Student: The target is a thiamine-binding protein domain-containing protein: MPVVEVKVLPIGTDEASISSYIRDCYAIADSAIGVNVTLTPTSTILEGSLANIFPVVEAMHRSPFYHGADRVVTTMTIDDRQDKPLDMVSLVTSVISDDALL

The starting nanobody, numbered sequentially rather than by an antibody scheme, is: EVQLVESGGGVVQPGGSLRLSCVASRISISGLEMAWYRQTPGNQRDWLATIFSLDIISYADSVKGRFTVSRDNAKNTVYLQMNSLRPEDTALYYCRDDDNDYWGQGTLVTVSS

This is the structural model for those sequences.
Amino acid sequence: MPVVEVKVLPIGTDEASISSYIRDCYAIADSAIGVNVTLTPTSTILEGSLANIFPVVEAMHRSPFYHGADRVVTTMTIDDRQDKPLDMVSLVTSVISDDALL
Amino acid sequence: EVQLVESGGGVVQPGGSLRLSCVASRISISGLEMAWYRQTPGNQRDWLATIFSLDIISYADSVKGRFTVSRDNAKNTVYLQMNSLRPEDTALYYCRDDDNDYWGQGTLVTVSS
Repeated sequence: MPVVEVKVLPIGTDEASISSYIRDCYAIADSAIGVNVTLTPTSTILEGSLANIFPVVEAMHRSPFYHGADRVVTTMTIDDRQDKPLDMVSLVTSVISDDALL
Repeated sequence: EVQLVESGGGVVQPGGSLRLSCVASRISISGLEMAWYRQTPGNQRDWLATIFSLDIISYADSVKGRFTVSRDNAKNTVYLQMNSLRPEDTALYYCRDDDNDYWGQGTLVTVSS
């Protein structure tokens, strides 16, 4: 299951504090269905399918503009594993690959 | 060609409720970032609420807890449910497609005793 770390950095803000942007971003993530959310001091960790995560990150990125930010830089790190051994698939694939190569 | 048409505005007493509708044509609102704004004479448009894809919603502090946004993709419509209305909520209310920068014409809400 994908794990995504998100850091949202508003730049060139009006008088709103950075903490208000962070609270709104967390509220957005916490309201999402199908996504597990963990807040860290510097980021938000999202767990779920990418189809559910990407719209959440988009909303988190866009939210500071509505709250008066002039520019937003958002960093995502996606850790996604498809590490199920392919023992049954490898056996089938070696037979199929012999056919495909042949 | 793309049109956003707001409706449901009217005159209501303080403490009352209204439900605004925004019907889109020639564009699907599914997955779009749709927002509500309001404007009083001589002032800039104030952002109220945005509905993102997957019905994720953000509200301005001034309306949080009183206003609710929802979307019906089958009817291609965004709603603004306004409760506990106050005289200061009197304004022209706009729907906007914030992905493509299309505005509706607005619907007038008047809150007066």

Tutor: Every structure and effect here is a model's prediction, with no lab measurement behind it.

Student: The first mutant carries T50S and L54I in the binder's CDR2. T50 hydrogen-bonds to and lies against target Y66, while L54 rests on target P55. Is the mutant predicted to bind better?

Tutor: No, far worse. The model finds no reliable placement for it. Lost packing is a possible cause, but neither mutation can be singled out.

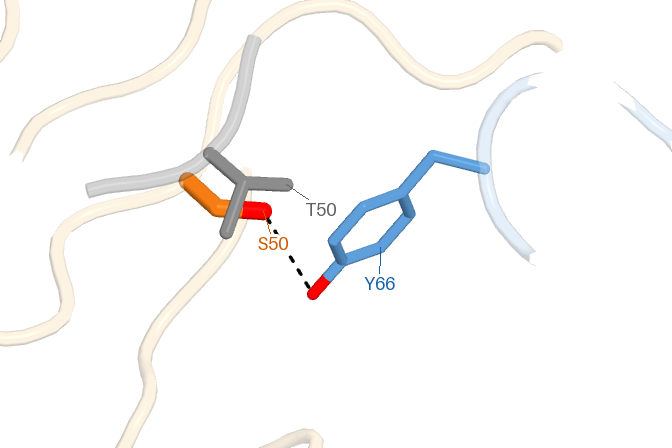
T50S beside target Y66, with the old side chain gray, the new one orange and the target blue. In every panel, a dashed line is a polar contact in that particular model; the text counts only contacts that most of the models share.

Student: What does L54R alone, at that contact with target P55, do to the predicted strength of the complex?

Tutor: It strengthens it. Arginine keeps the P55 contact and hydrogen-bonds to target N52 and the A51 backbone, while binder I56 picks up target A59. Its stem probably substitutes for leucine while its tip reaches polar partners. This becomes the parent sequence.

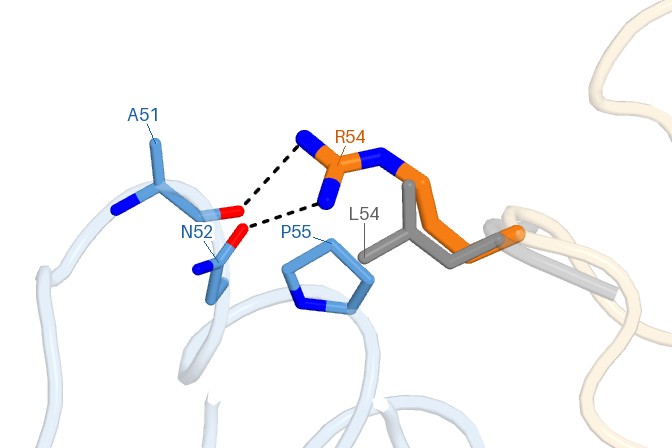
L54R with target A51, N52 and P55.

Student: In CDR2, F52 sits against target A59, R62 and Y66, and Y59 grazes target H67. Are F52L and Y59F together expected to harm or help?

Tutor: To harm, severely, leaving no convincing complex. Leucine may not fill the ring's space, though the two mutations are not separated.

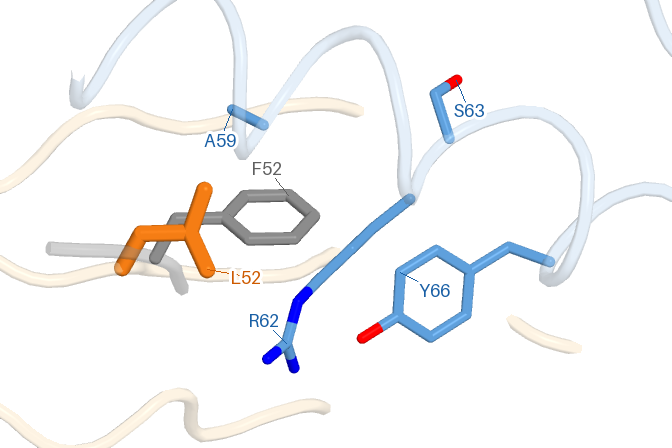
F52L with target A59, R62, S63 and Y66.

Student: Binder T50 meets target Y66, and I56 in CDR2 nestles against target I28, V56 and A59. Which way do T50Y and I56V shift predicted affinity?

Tutor: Sharply downward, with no dependable pose. Tyrosine may crowd Y66, and valine may underfill the hydrophobic patch.

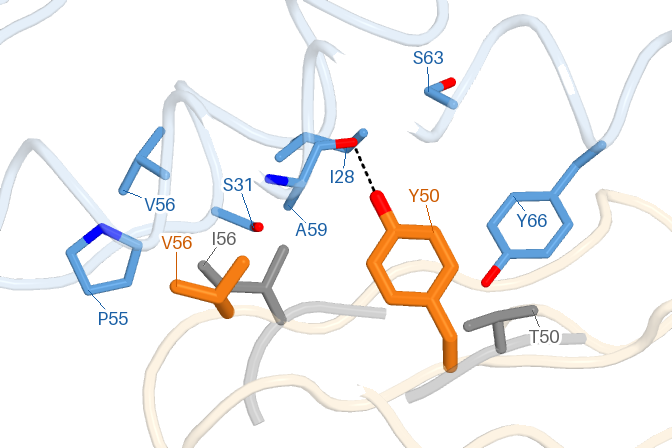
I56V and T50Y with target I28, S31, P55, V56, A59, S63 and Y66.

Student: S53 in CDR2 only brushes target P55 and E58. With S53N, is modelled binding tightened or loosened?

Tutor: Seemingly neither. Asparagine just skims P55, apparently adding little, although binder I56 now reaches that proline. The parent sequence stays.

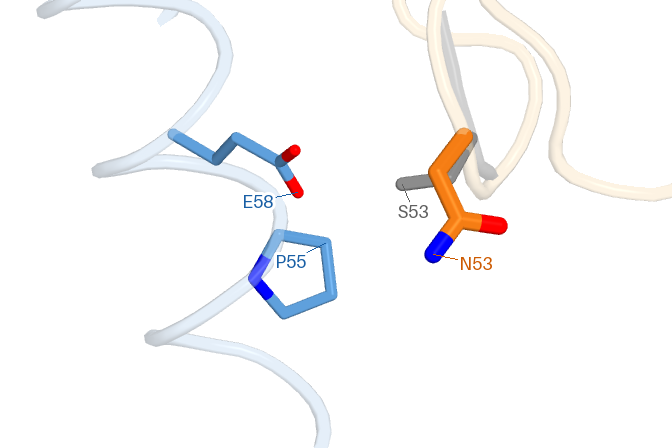
S53N with target P55 and E58.

Student: Binder R54 hydrogen-bonds to target A51 and N52 and leans on P55. Is predicted binding better with R54W?

Tutor: No, worse. Tryptophan keeps P55 but loses both hydrogen bonds. That seems to outweigh gains elsewhere, including a hydrogen bond from binder S53 to target E58 and a salt bridge from binder D61 to target R23.

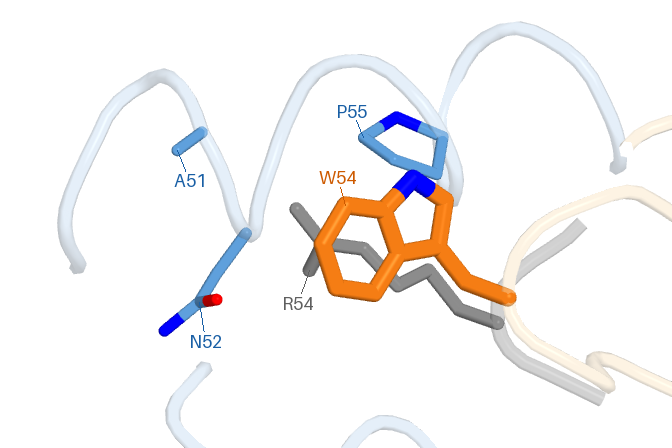
R54W with target A51, N52 and P55.

Student: Binder T50 lies against target Y66, and binder Y59 hardly reaches target H67. What do T50F and Y59W do to the computed strength of the complex?

Tutor: They weaken it greatly, and no trustworthy pose remains. Both add bulk, so crowding is plausible.

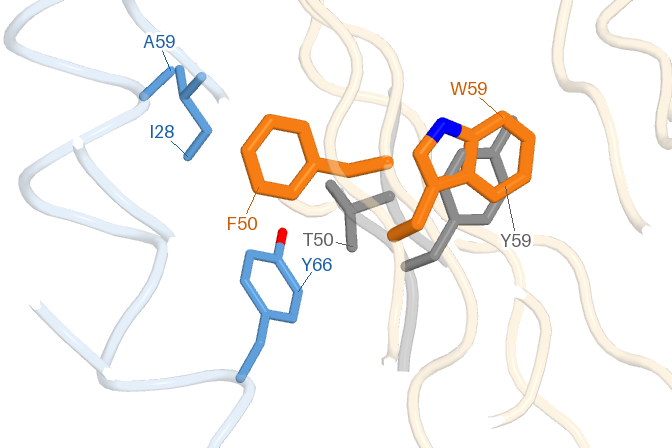
T50F and Y59W with target I28, A59 and Y66.

Student: Binder I56 contacts target I28, V56 and A59, while nearby S58 lightly touches target D24, I28, S63 and H67. Are I56R and S58V harmful or helpful in the prediction?

Tutor: Very harmful. The binder's placement becomes uncertain. Burying a charge among hydrophobic residues is a likely cost, though S58V may contribute.

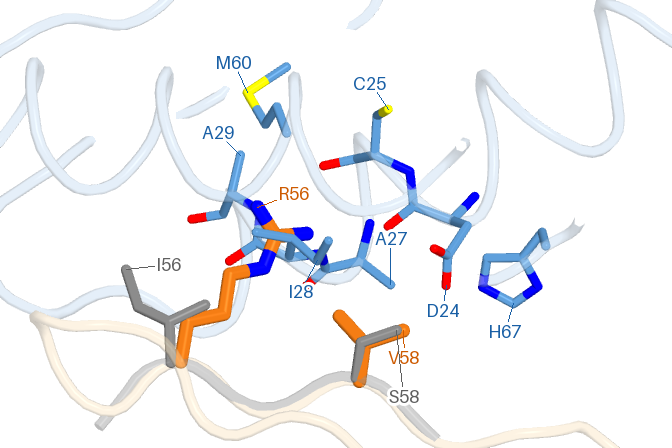
I56R and S58V, laid onto the parent's pose, with target D24, C25, A27, I28, A29, M60 and H67.

Student: Predict how affinity shifts with T50Q alone, at the contact with target Y66.

Tutor: It is expected to drop steeply, with no credible pose. Position 50 thus matters by itself, perhaps because compact, branched threonine fits against Y66 as a longer polar side chain cannot.

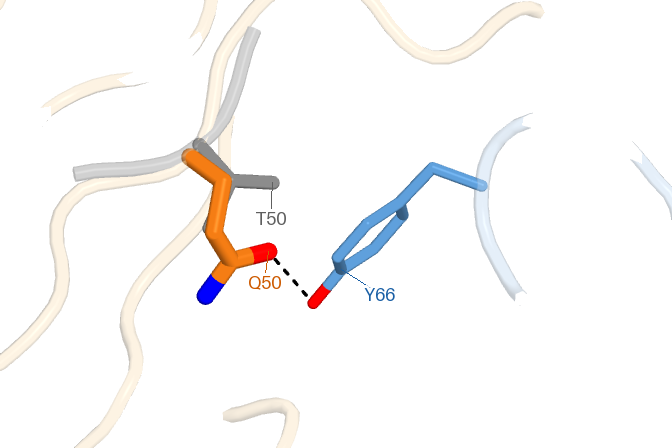
T50Q with target Y66.

Student: With I56P replacing the isoleucine on target I28, V56 and A59, is predicted binding tightened or loosened?

Tutor: Loosened, by the look of it. Proline retains I28 and A59 but misses V56, and binder R54 loses its hydrogen bond to target N52. Proline's short reach and constrained backbone may disturb the loop.

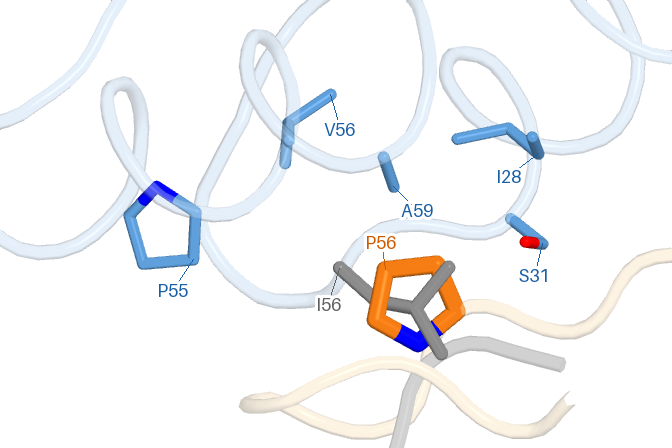
I56P with target I28, S31, P55, V56 and A59.

Student: Binder S53 skims target P55 and E58, and binder Y59 skims target H67. Does the model favor binding with S53R and Y59F?

Tutor: Yes, predicted binding is better. R53 lies against P55 and forms a salt bridge with E58, binder I56 also gains P55, and F59 stays marginal. The charge pair is the likelier cause, though it is not isolated. Both mutations enter the parent sequence.

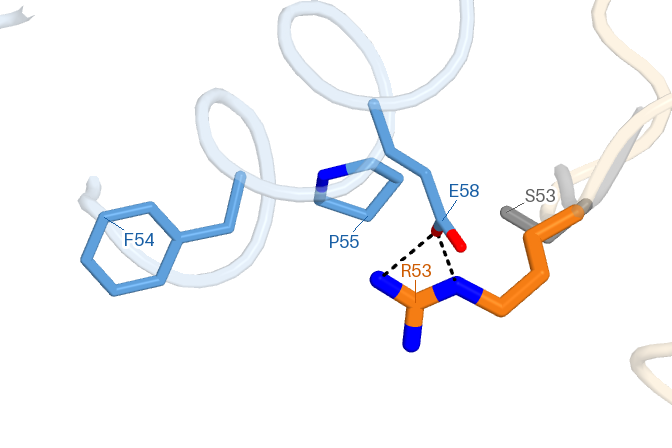
S53R with target F54, P55 and E58.

Student: A35 in CDR1 grazes target Y66, and binder R54 engages target A51, N52 and P55. What do A35I and R54K do to the complex's predicted strength?

Tutor: They weaken it. I35 presses on Y66, but K54 keeps only P55. Binder D98 also trades its Y66 contacts for a salt bridge with target R62. Lysine's charge may be no substitute for arginine's hydrogen bonds, or the change around Y66 may be responsible.

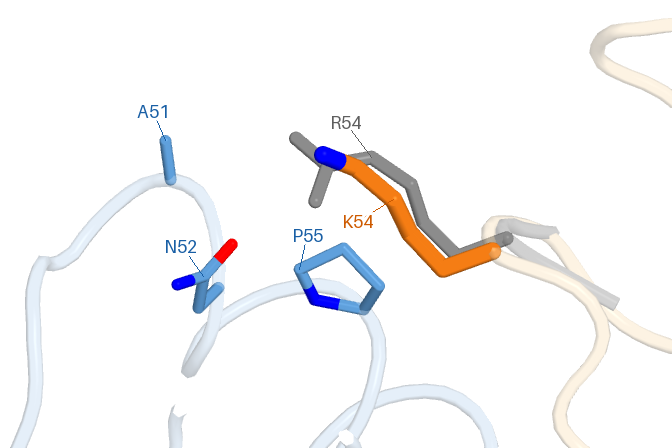
R54K with target A51, N52 and P55.

Student: E33 in CDR1 has a salt bridge to target R62, plus a hydrogen bond and packing with Y66. Binder R53 holds target P55 and E58. Would E33W with R53H be harmful or helpful?

Tutor: It is predicted to be very harmful, with no settled pose. Removing two salt bridges at once could explain that.

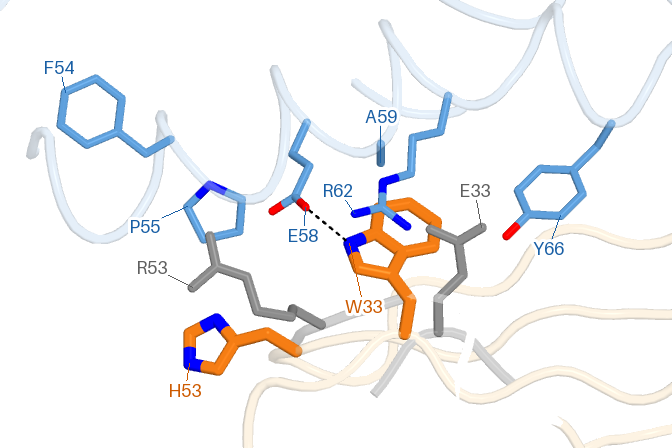
E33W and R53H with target F54, P55, E58, A59, R62 and Y66.

Student: Binder S58 makes only glancing contact with target D24, I28, S63 and H67. In which direction does S58W move computed affinity?

Tutor: Neither; it is likely about unchanged. Tryptophan covers all four and target Y66. However, binder F52 swaps target R62 for I28, which binder I56 loses, so gains and losses may cancel. The parent sequence keeps serine.

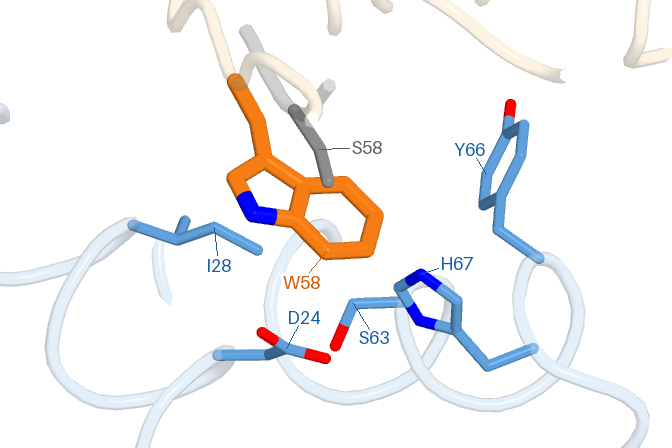
S58W with target D24, I28, S63, Y66 and H67.

Student: Binder F52 rests on target A59, R62 and Y66, and binder R53 meets target P55 and E58. Is binding expected to improve with F52I and R53H?

Tutor: No, it comes out far worse, without a reliable complex. Losing the phenyl ring, the salt bridge or both could be the cause.

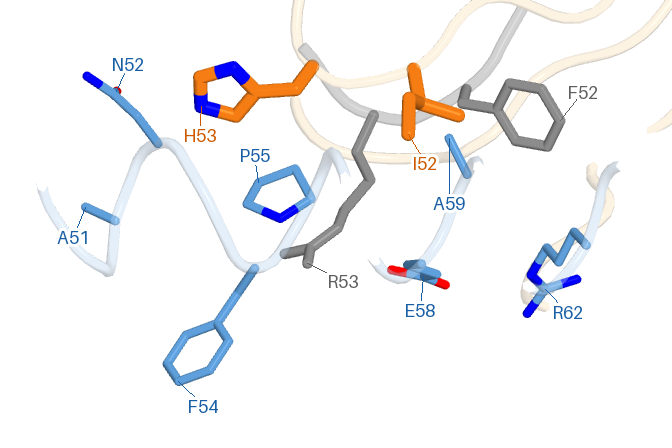
F52I and R53H with target A51, N52, F54, P55, E58, A59 and R62.

Student: Binder R54 contacts target A51, N52 and P55, while I57 in CDR2 brushes target I28. What do R54Y and I57G do to the modelled complex?

Tutor: They weaken it. Tyrosine keeps only P55, and G57 still brushes I28. Binder R53 slips off P55 and binder I56 off I28, although binder K64 gains a salt bridge with target D24. The missing hydrogen bonds fit the earlier replacements of R54, but glycine may also slacken the loop.

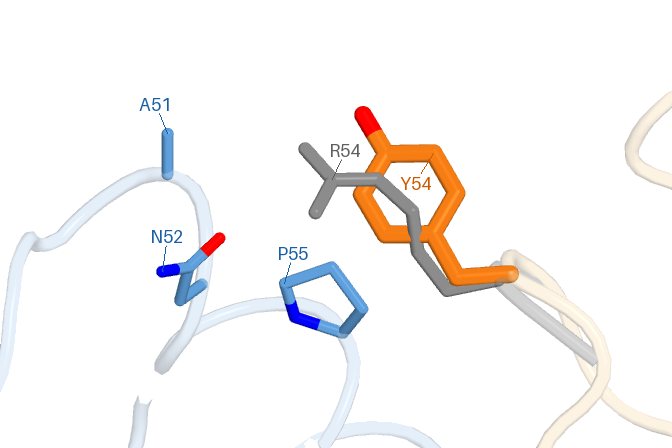
R54Y with target A51, N52 and P55.

Student: D98 in CDR3 hydrogen-bonds to and lies against target Y66. Is D98S harmful or helpful alongside S58W, at the serine grazing target D24, I28, S63 and H67?

Tutor: Helpful, the model predicts. W58 again covers those four and Y66. S98 keeps a hydrogen bond to Y66 and adds one from its backbone to target R62. Framework Y37 gains Y66, while binder F52 leaves R62 and Y66 for I28, which binder I56 loses. Since S58W alone is neutral, D98S appears to make the difference, possibly helped by the tryptophan. Both join the parent sequence.

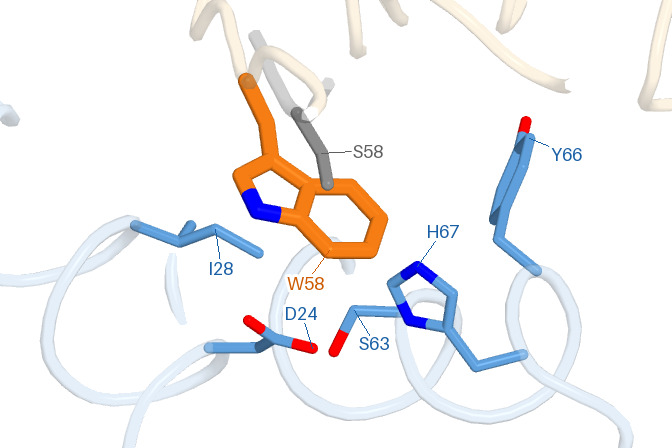
S58W with target D24, I28, S63, Y66 and H67.

Student: Binder I56 now sits on target P55 and V56. With I56K, is predicted binding tightened or loosened?

Tutor: Greatly loosened, it seems, and the model cannot place the binder with confidence. This nonpolar patch probably offers nothing to offset a buried charge.

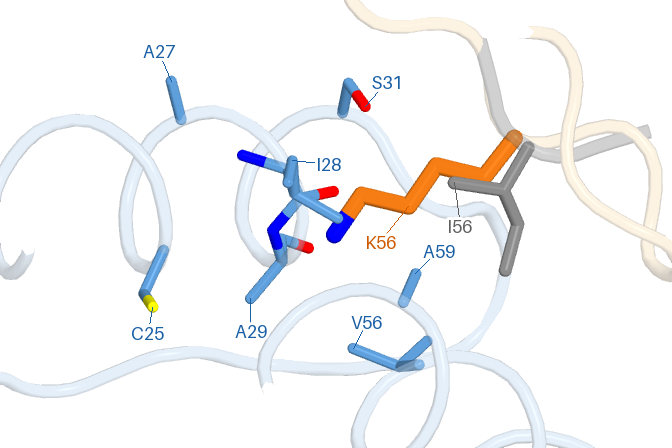
I56K, laid onto the parent's pose, with target C25, A27, I28, A29, S31, V56 and A59.

Student: Take that same isoleucine, and binder S98 with its hydrogen bonds to target R62 and Y66. Which way do I56W and S98V shift expected affinity?

Tutor: Far downward. W56 spreads over target I28, P55, V56 and A59, but V98 loses both hydrogen bonds. Binder F52 and R53 gain packing, while binder E33, Y37 and W47 each lose some. The lost bonds, or displacement by the bulky ring, may be to blame.

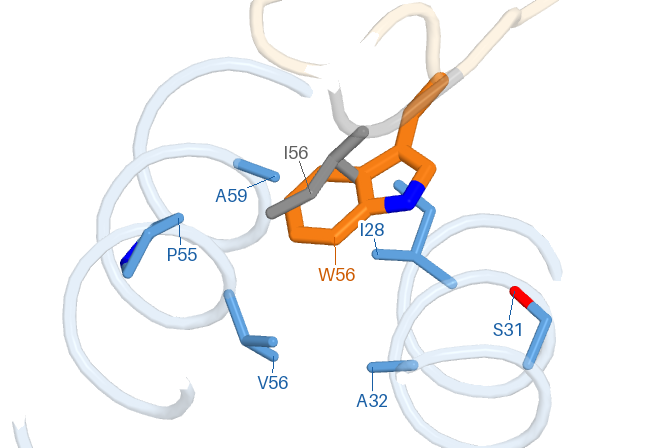
I56W with target I28, S31, A32, P55, V56 and A59.

Student: Which design comes out best overall?

Tutor: The one carrying S53R, L54R, S58W, Y59F and D98S. It has a confidently modelled interface and is predicted to bind far better than the start: EVQLVESGGGVVQPGGSLRLSCVASRISISGLEMAWYRQTPGNQRDWLATIFRRDIIWFADSVKGRFTVSRDNAKNTVYLQMNSLRPEDTALYYCRDSDNDYWGQGTLVTVSS

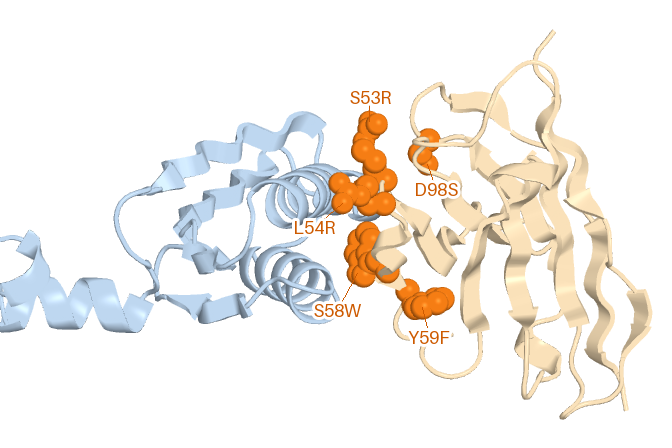
The final complex, with the target pale blue, the binder pale orange and side chains that differ from the start as orange spheres.

Student: What does this target want from a binder?

Tutor: The predictions favor a nonpolar center with polar contacts around it, laid against the target's helices mostly by CDR2. In the center, they prefer aromatic F52 on target I28 and A59, and medium-sized, hydrophobic I56 on target P55 and V56. At the edge, they favor arginine at 53, pairing with target E58, and at 54, hydrogen-bonding to the target's A51 backbone.

Target Y66 is surrounded by binder E33, A35, Y37, W47, T50, W58 and S98. Here the favored design has threonine at 50, with an acid at 33 and a small polar residue at 98 that both also engage target R62. W58 covers much surface, yet alone brings no predicted gain.

The predictions argue against charge or proline at 56, replacing T50, and giving up R54's hydrogen bonds. Replacing E33, F52 or R53 also looks risky, though that evidence comes only from paired mutations.